# Editing a nanobody against a Nif11 domain-containing protein

The target was a Nif11 domain-containing protein from Spirochaetota.

Target sequence: MNNAKDFITKIQTDSSFRISLYEYDKKNDLFDFLKESGYSFTEIELENTLNQMLTRCQYQEIGEQLETIKIWWNMLLM

Starting nanobody, numbered sequentially rather than by an antibody scheme: QVQLVESGGGLVQAGGSLRLSCAASGSDISKAFMGWYRQAPGKQRELVAAINKAGRTKYADSVKGRFTLSRDNAKNTVYLQMNSLKPEDTAVYYCNVDYEDNYWGQGTQVTVSS

The predicted pose of the binder on its target:
Amino acid sequence: MNNAKDFITKIQTDSSFRISLYEYDKKNDLFDFLKESGYSFTEIELENTLNQMLTRCQYQEIGEQLETIKIWWNMLLM
Amino acid sequence: QVQLVESGGGLVQAGGSLRLSCAASGSDISKAFMGWYRQAPGKQRELVAAINKAGRTKYADSVKGRFTLSRDNAKNTVYLQMNSLKPEDTAVYYCNVDYEDNYWGQGTQVTVSS
């Protein structure tokens, strides 16, 4: 099963996958899709993983992308 | 490729208003996640306002009630209406669009004098 880091990595490396996520407006619908796609993680695990990756990031472009993902995530409804 | 052109910055007195524009080419901004960020000298860049594909907006606490983000899909342009400007709003403002990749505008200077 894929964890939160696998998900974030997929978003970063697969632009079609990332763009498809923008169709979701609710976290519950997104998590249903993610479970069907083989991901297993909680909201808290995702948030902690994003924060850890932002803290450790050495490249400006990667850090900017991670911050954009975090802002998008935090705008989703429950 | 996606190109973003920002405009509308300038010098304004405190309490004044400015309207920033970010015109996009090479993408349909109605399907993108996008926002405005700002960076003052010696500070980290911070989110000002973002809009998701559903059209919902999020604002930094420091600008809520004063700034309004809007999108004109026919012109492929987003706007940031800035009212009741304060000297602490002085910064370079950047448009950001996340579509195929993460794209940034060149920045537009906003200077608010007291």

All structures and binding outcomes described here were computed predictions, and none came from an experiment.

## 1. D to N at position 98

In the starting nanobody, which served as the first template, D98 of CDR3 formed a salt bridge with target R18 and both packed against and hydrogen-bonded to target Y22.

The variant ranked higher and became the template. N98 exchanged those contacts for a hydrogen bond to target T68, while binder R45 stopped packing against target E64. A neutral amide may have been easier to bury here than a carboxylate, even at the price of a salt bridge.

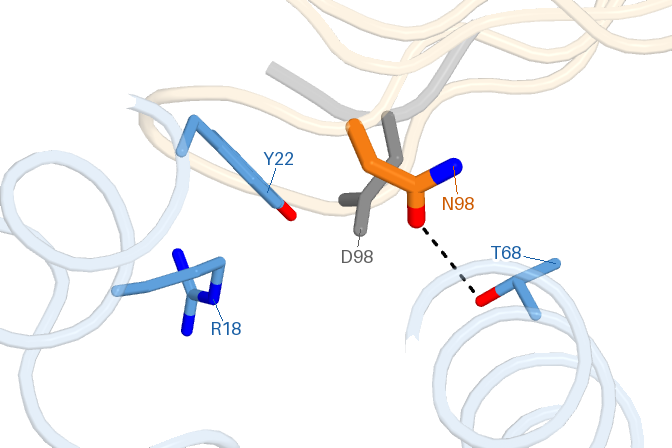
D to N at position 98, with the old side chain in gray, the new one in orange, and target R18, Y22 and T68 in blue. Only one of the repeated predictions is pictured each time, with dashes for its possible hydrogen bonds; the text counts only contacts that most of the models share.

## 2. Y to E at position 99

Binder Y99, in CDR3, rested against target I19, and its backbone hydrogen-bonded to target R18.

The predicted effect was negative, so the template kept Y99. E99 made the same contacts, which left the drop unexplained, although a carboxylate may have been a poorer neighbor for the hydrophobic I19.

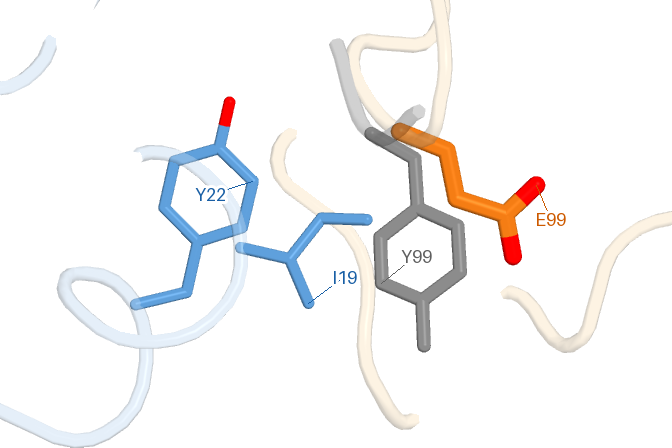
Y to E at position 99, beside target I19 and Y22.

## 3. F to N at position 33

The ring of binder F33, in CDR1, sat among target Y22, T68, I71, W72 and M75.

This variant ranked far lower and was discarded. It could not be placed reliably on the target, so its contacts were unknown. A small polar amide probably could not replace a phenyl ring in such a hydrophobic patch.

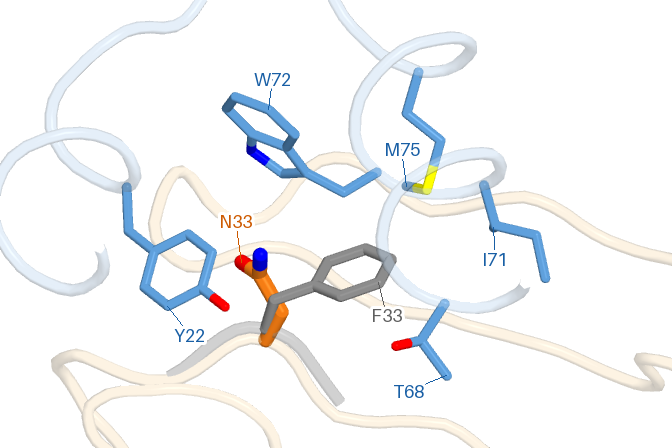
F to N at position 33, with the variant overlaid on the template's pose, among target Y22, T68, I71, W72 and M75.

## 4. N to G at position 96

Binder N96, at the start of CDR3, only grazed target T68.

The predicted effect was strongly negative, and N96 stayed. G96 had no stable contact with the target. Among other shifts, binder N98 lost its hydrogen bond to target T68, and binder A54 left target D25. The asparagine may have supported the shape of CDR3, a role that flexible glycine would fill poorly.

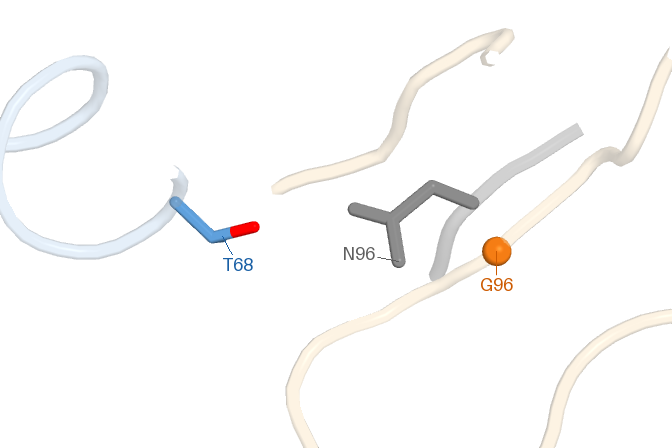
N to G at position 96, near target T68.

## 5. N to Y at position 98

The template's N98 hydrogen-bonded to target T68.

With tyrosine, the design ranked lower and was set aside. Y98 packed against target R18, T68, I69 and W72, hydrogen-bonded to R18, and reached target Y22 with a backbone hydrogen bond. However, binder F33 lost its contact with Y22, and binder K53 lost its salt bridge to target E23. Accommodating the ring may have cost more than its contacts returned.

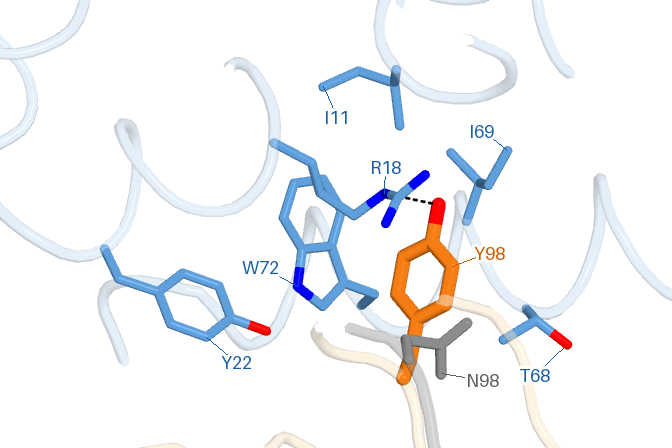
N to Y at position 98, with target I11, R18, Y22, T68, I69 and W72.

## 6. Y to W at position 99

Binder Y99 touched target I19 and held target R18 through a backbone hydrogen bond.

The variant ranked far lower, leaving the template unchanged. W99 lay against target I11, R18, Y22, I69 and W72, without the backbone bond. Binder Y37, K53 and A54 lost their packing against target I71, Y22 and D25, respectively. Such scattered changes suggested that the bulky indole had shifted the whole nanobody.

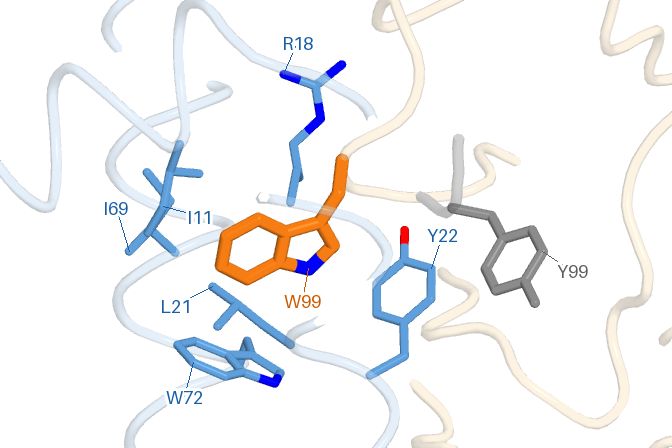
Y to W at position 99, with the old binder overlaid on the new pose, beside target I11, R18, L21, Y22, I69 and W72.

## 7. N to M at position 52

In CDR2, binder N52 hydrogen-bonded to target D25 and leaned on target M75.

The predicted effect was positive, and the edit was carried into the template. M52 packed against target W72, M75 and L76, while the hydrogen bond and binder A54's contact with D25 disappeared. A nonpolar side chain probably suited these hydrophobic neighbors better than an amide did.

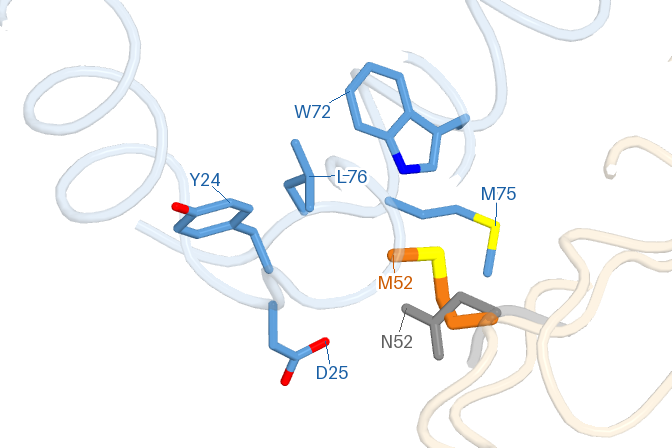
N to M at position 52, with target Y24, D25, W72, M75 and L76.

## 8. K to I at position 58

Binder K58, also in CDR2, lay against target M75.

Isoleucine ranked lower and was not kept. I58 still touched M75, so the contacts offered no explanation. Its branched side chain may have fitted less comfortably than the long, flexible lysine.

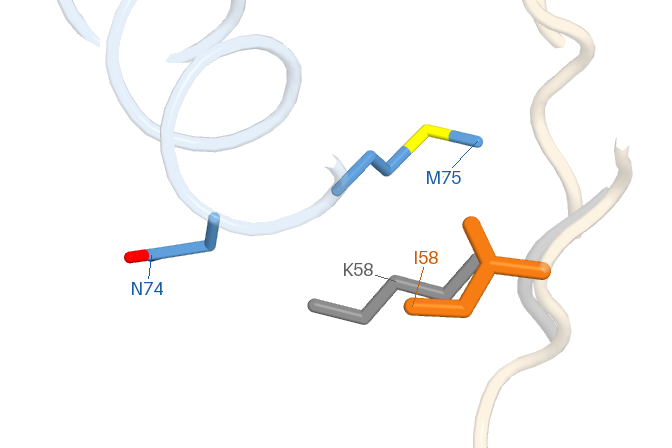
K to I at position 58, beside target N74 and M75.

## 9. F to Y at position 33

In the current template, binder F33 contacted target Y22, I71, W72 and M75.

Adding a hydroxyl had a negative predicted effect, so F33 remained. Y33 packed against target Y22, T68 and W72 and hydrogen-bonded to the backbones of T68 and W72, but no longer met I71 or M75. The new polar bonds apparently did not repay the lost hydrophobic packing.

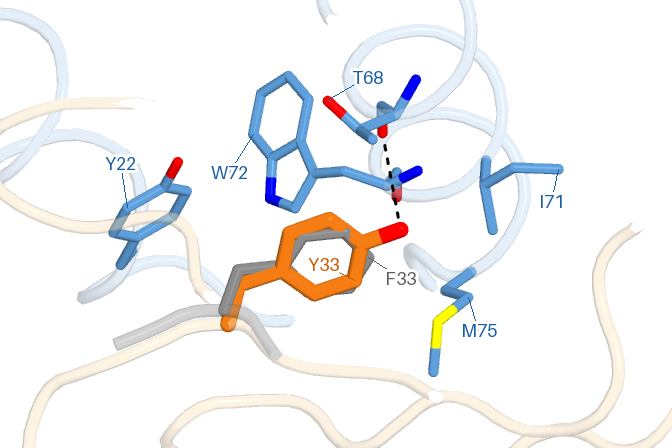
F to Y at position 33, among target Y22, T68, I71, W72 and M75.

## 10. K to Y at position 58

The partner of binder K58 was again target M75.

This variant ranked lower, and the template stood. Y58 reached target I71 as well as M75, but binder F33 and Y37 lost I71, and binder A50 lost M75. Despite new framework contacts with target T68 and E64, the ring seemed to displace useful neighbors.

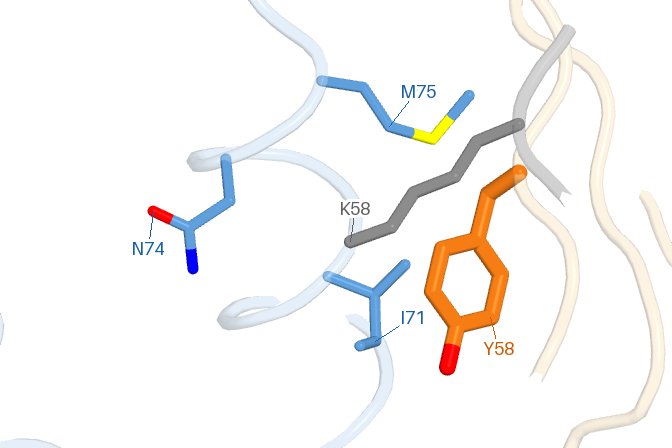
K to Y at position 58, with target I71, N74 and M75.

## 11. N to F at position 102

Binder N102, in CDR3, made only glancing contact with target Q65.

The variant ranked higher and took over as the template. F102 packed against target I11, Q12, R18, Q65 and I69, and binder Y37 gained contact with target T68. The ring probably covered an underused surface formed by the isoleucines and the carbon chains of nearby polar residues, without sacrificing contacts elsewhere.

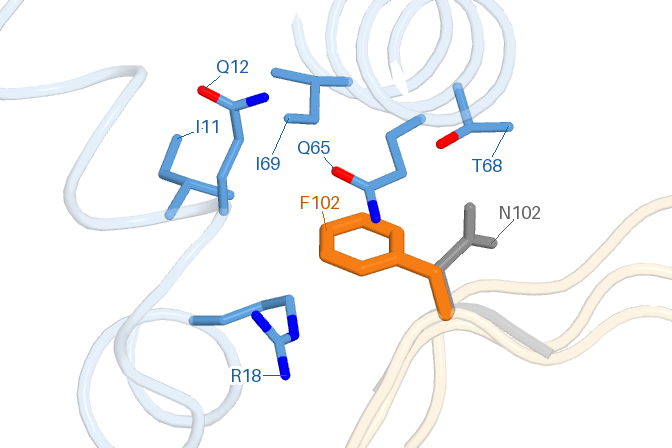
N to F at position 102, among target I11, Q12, R18, Q65, T68 and I69.

## 12. N to F at position 98

Binder N98 still formed its hydrogen bond to target T68.

The predicted effect was neutral, and N98 was retained. F98 packed against target R18, Q65, T68 and I69, with a backbone hydrogen bond to target Y22. Other gains, including binder F102 against target E61, came with losses, including binder M52 against target W72. These changes may have roughly cancelled.

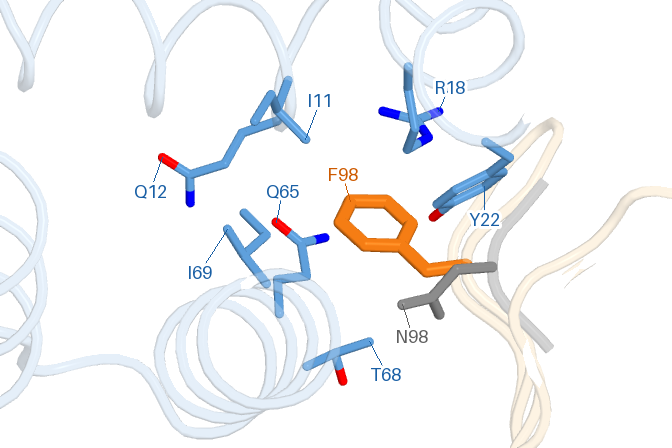
N to F at position 98, with target I11, Q12, R18, Y22, Q65, T68 and I69.

## 13. Y to R at position 99

The template's Y99 lay on target I19, with its backbone bonded to target R18.

Arginine ranked about level with tyrosine and was not adopted. R99 preserved both interactions. Glutamate had also preserved them yet ranked lower, so the difference may have come from charge or from arginine's longer nonpolar stem.

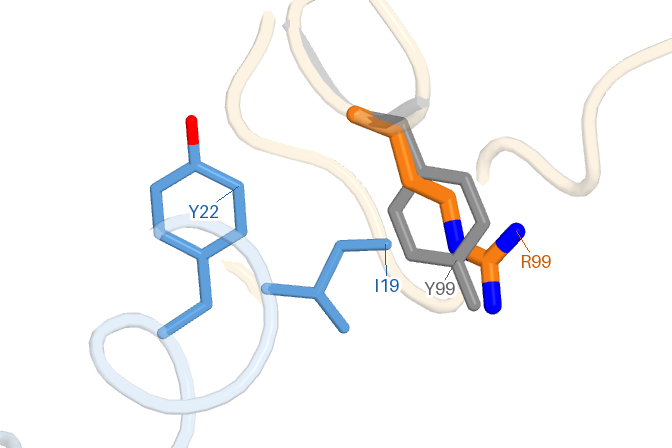
Y to R at position 99, near target I19 and Y22.

## 14. R to W at position 56

Binder R56, in CDR2, formed a salt bridge with target D25, hydrogen-bonded to the backbone of target M75 and touched target L77.

The ranking hardly moved, so R56 stayed. W56 packed against D25 and L77 and kept the bond to M75. Like arginine, an indole can donate a hydrogen bond, and its broad face may have compensated for the missing salt bridge.

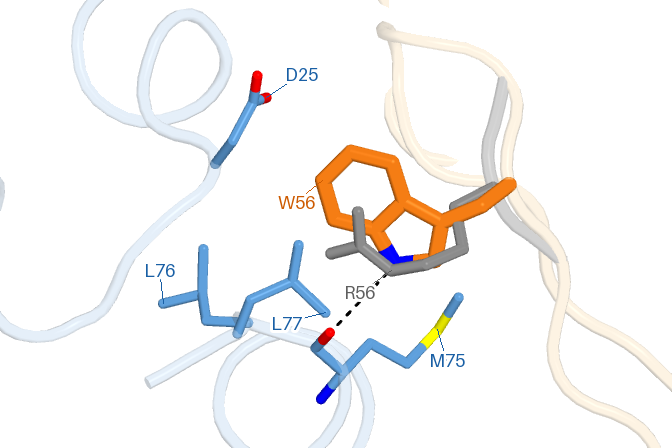
R to W at position 56, with target D25, M75, L76 and L77.

## 15. F to W at position 33

Binder F33 was nestled against target Y22, I71, W72 and M75.

The edit had a large negative predicted effect and was rejected. W33 kept these partners and added target T68, but binder Y37 and N98 lost their contacts with T68, and binder Y99 lost its backbone bond to target R18. The larger ring probably crowded the site and disturbed CDR3.

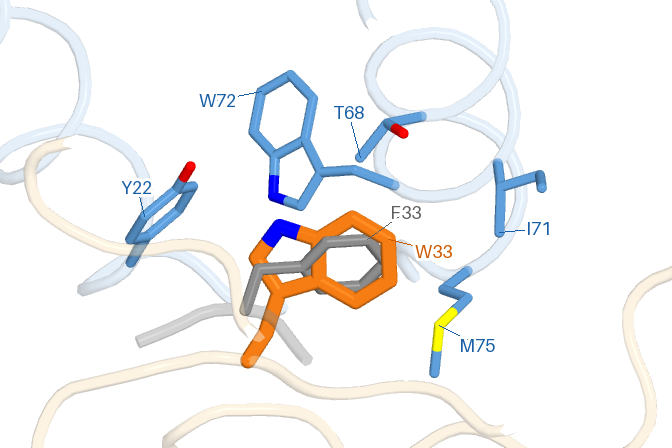
F to W at position 33, among target Y22, T68, I71, W72 and M75.

## 16. M to I at position 52

Binder M52 spanned target W72, M75 and L76.

The variant ranked about the same, and the template kept methionine. I52 touched only M75, while binder F33 gained target T68 and binder Y99 gained target Y22. Hydrophobic character may therefore have mattered more at this position than methionine's reach.

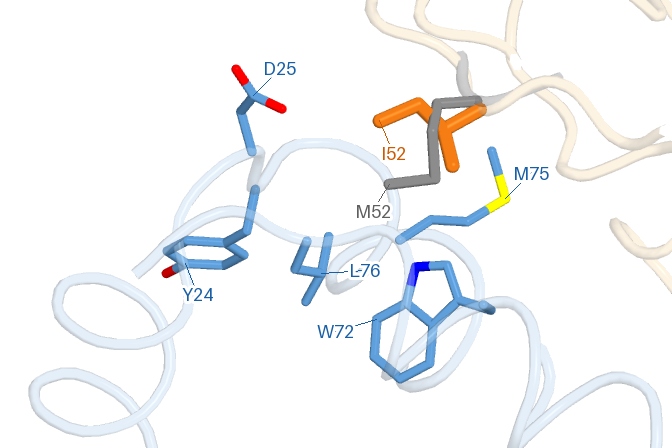
M to I at position 52, with target Y24, D25, W72, M75 and L76.

## 17. N to E at position 96

Binder N96 was just within reach of target T68.

With glutamate, the design ranked far lower and was dropped. E96 likewise only brushed T68, but its neighbors rearranged: binder N98 gained target Y22, while binder F33, Y37 and M52 lost target I71, T68 and W72, respectively. Together with the glycine result, this suggested a structural role for asparagine.

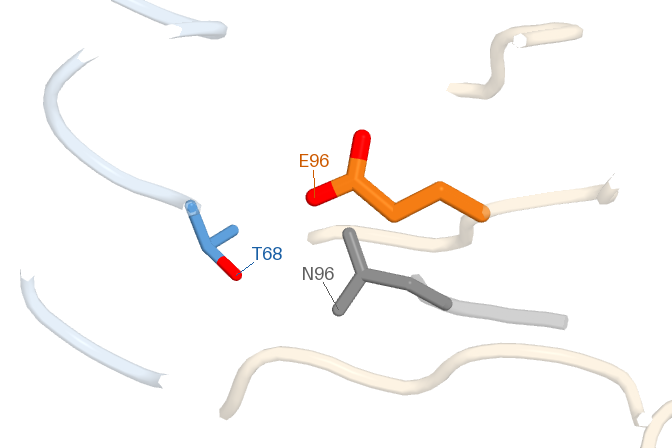
N to E at position 96, beside target T68.

## 18. A to L at position 50

The methyl group of binder A50, in CDR2, met target M75.

The predicted effect was sharply negative, so alanine remained. L50 still touched M75, but binder F33 lost target I71, binder Y37 lost target T68, and binder M52 lost target W72, although CDR3 gained contacts with target I19 and Y22. Leucine probably acted as a wedge where there was little spare room.

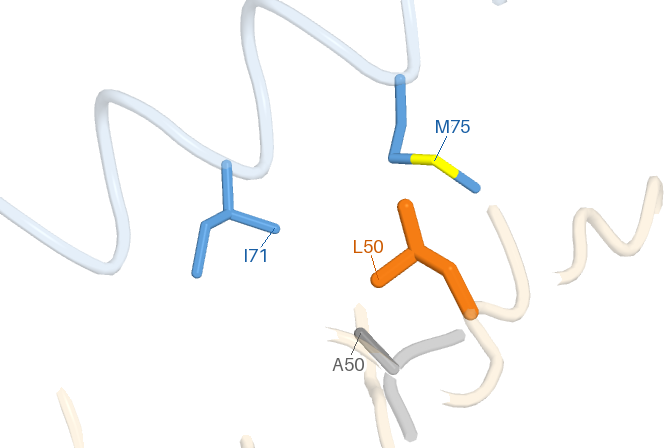
A to L at position 50, near target I71 and M75.

## 19. E to V at position 100

Binder E100, in CDR3, hydrogen-bonded to target R18 through its backbone.

The ranking was essentially unchanged, and the edit was not carried forward. V100 made the same bond, suggesting that the main chain mattered more here than the side chain.

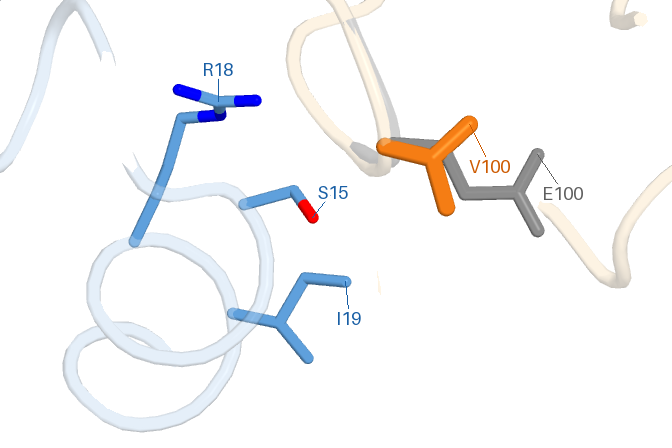
E to V at position 100, with target S15, R18 and I19.

## The final design and what the target favored

The best design was variant 11, which combined D to N at position 98, N to M at position 52 and N to F at position 102. It ranked far higher than the starting nanobody, and its interface was predicted with confidence.

Final sequence: QVQLVESGGGLVQAGGSLRLSCAASGSDISKAFMGWYRQAPGKQRELVAAIMKAGRTKYADSVKGRFTLSRDNAKNTVYLQMNSLKPEDTAVYYCNVNYEDFYWGQGTQVTVSS

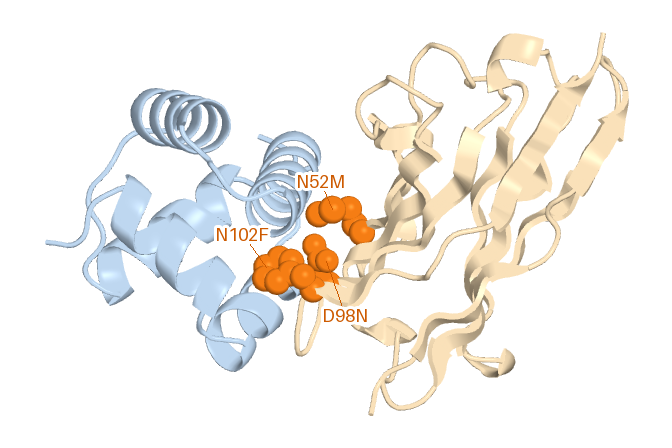
The whole final complex, with the target in pale blue, the binder in pale orange and the side chains that differ from the start as orange spheres.

The predictions favored closely fitted hydrophobic side chains against the target's helices. On the binder, this meant phenylalanine at position 33 against target Y22, I71, W72 and M75, methionine or isoleucine at 52 beside target M75, and phenylalanine at 102 over target I11 and I69. Around these, binder R45, K53 and R56 paired with target E64, E23 and D25, though tryptophan served about as well at 56.

In the binder's CDR3, the predictions favored asparagine at 96, asparagine or phenylalanine at 98, and tyrosine or arginine at 99, with the backbones of 99 and 100 bonded to target R18. They disfavored asparagine, tyrosine or tryptophan at 33, leucine in place of the small A50, isoleucine or tyrosine in place of K58, glycine at 96, acidic residues at 96, 98 or 99, tyrosine at 98 and tryptophan at 99. Added bulk tended to help predicted binding only where it left the rest of the interface largely in place.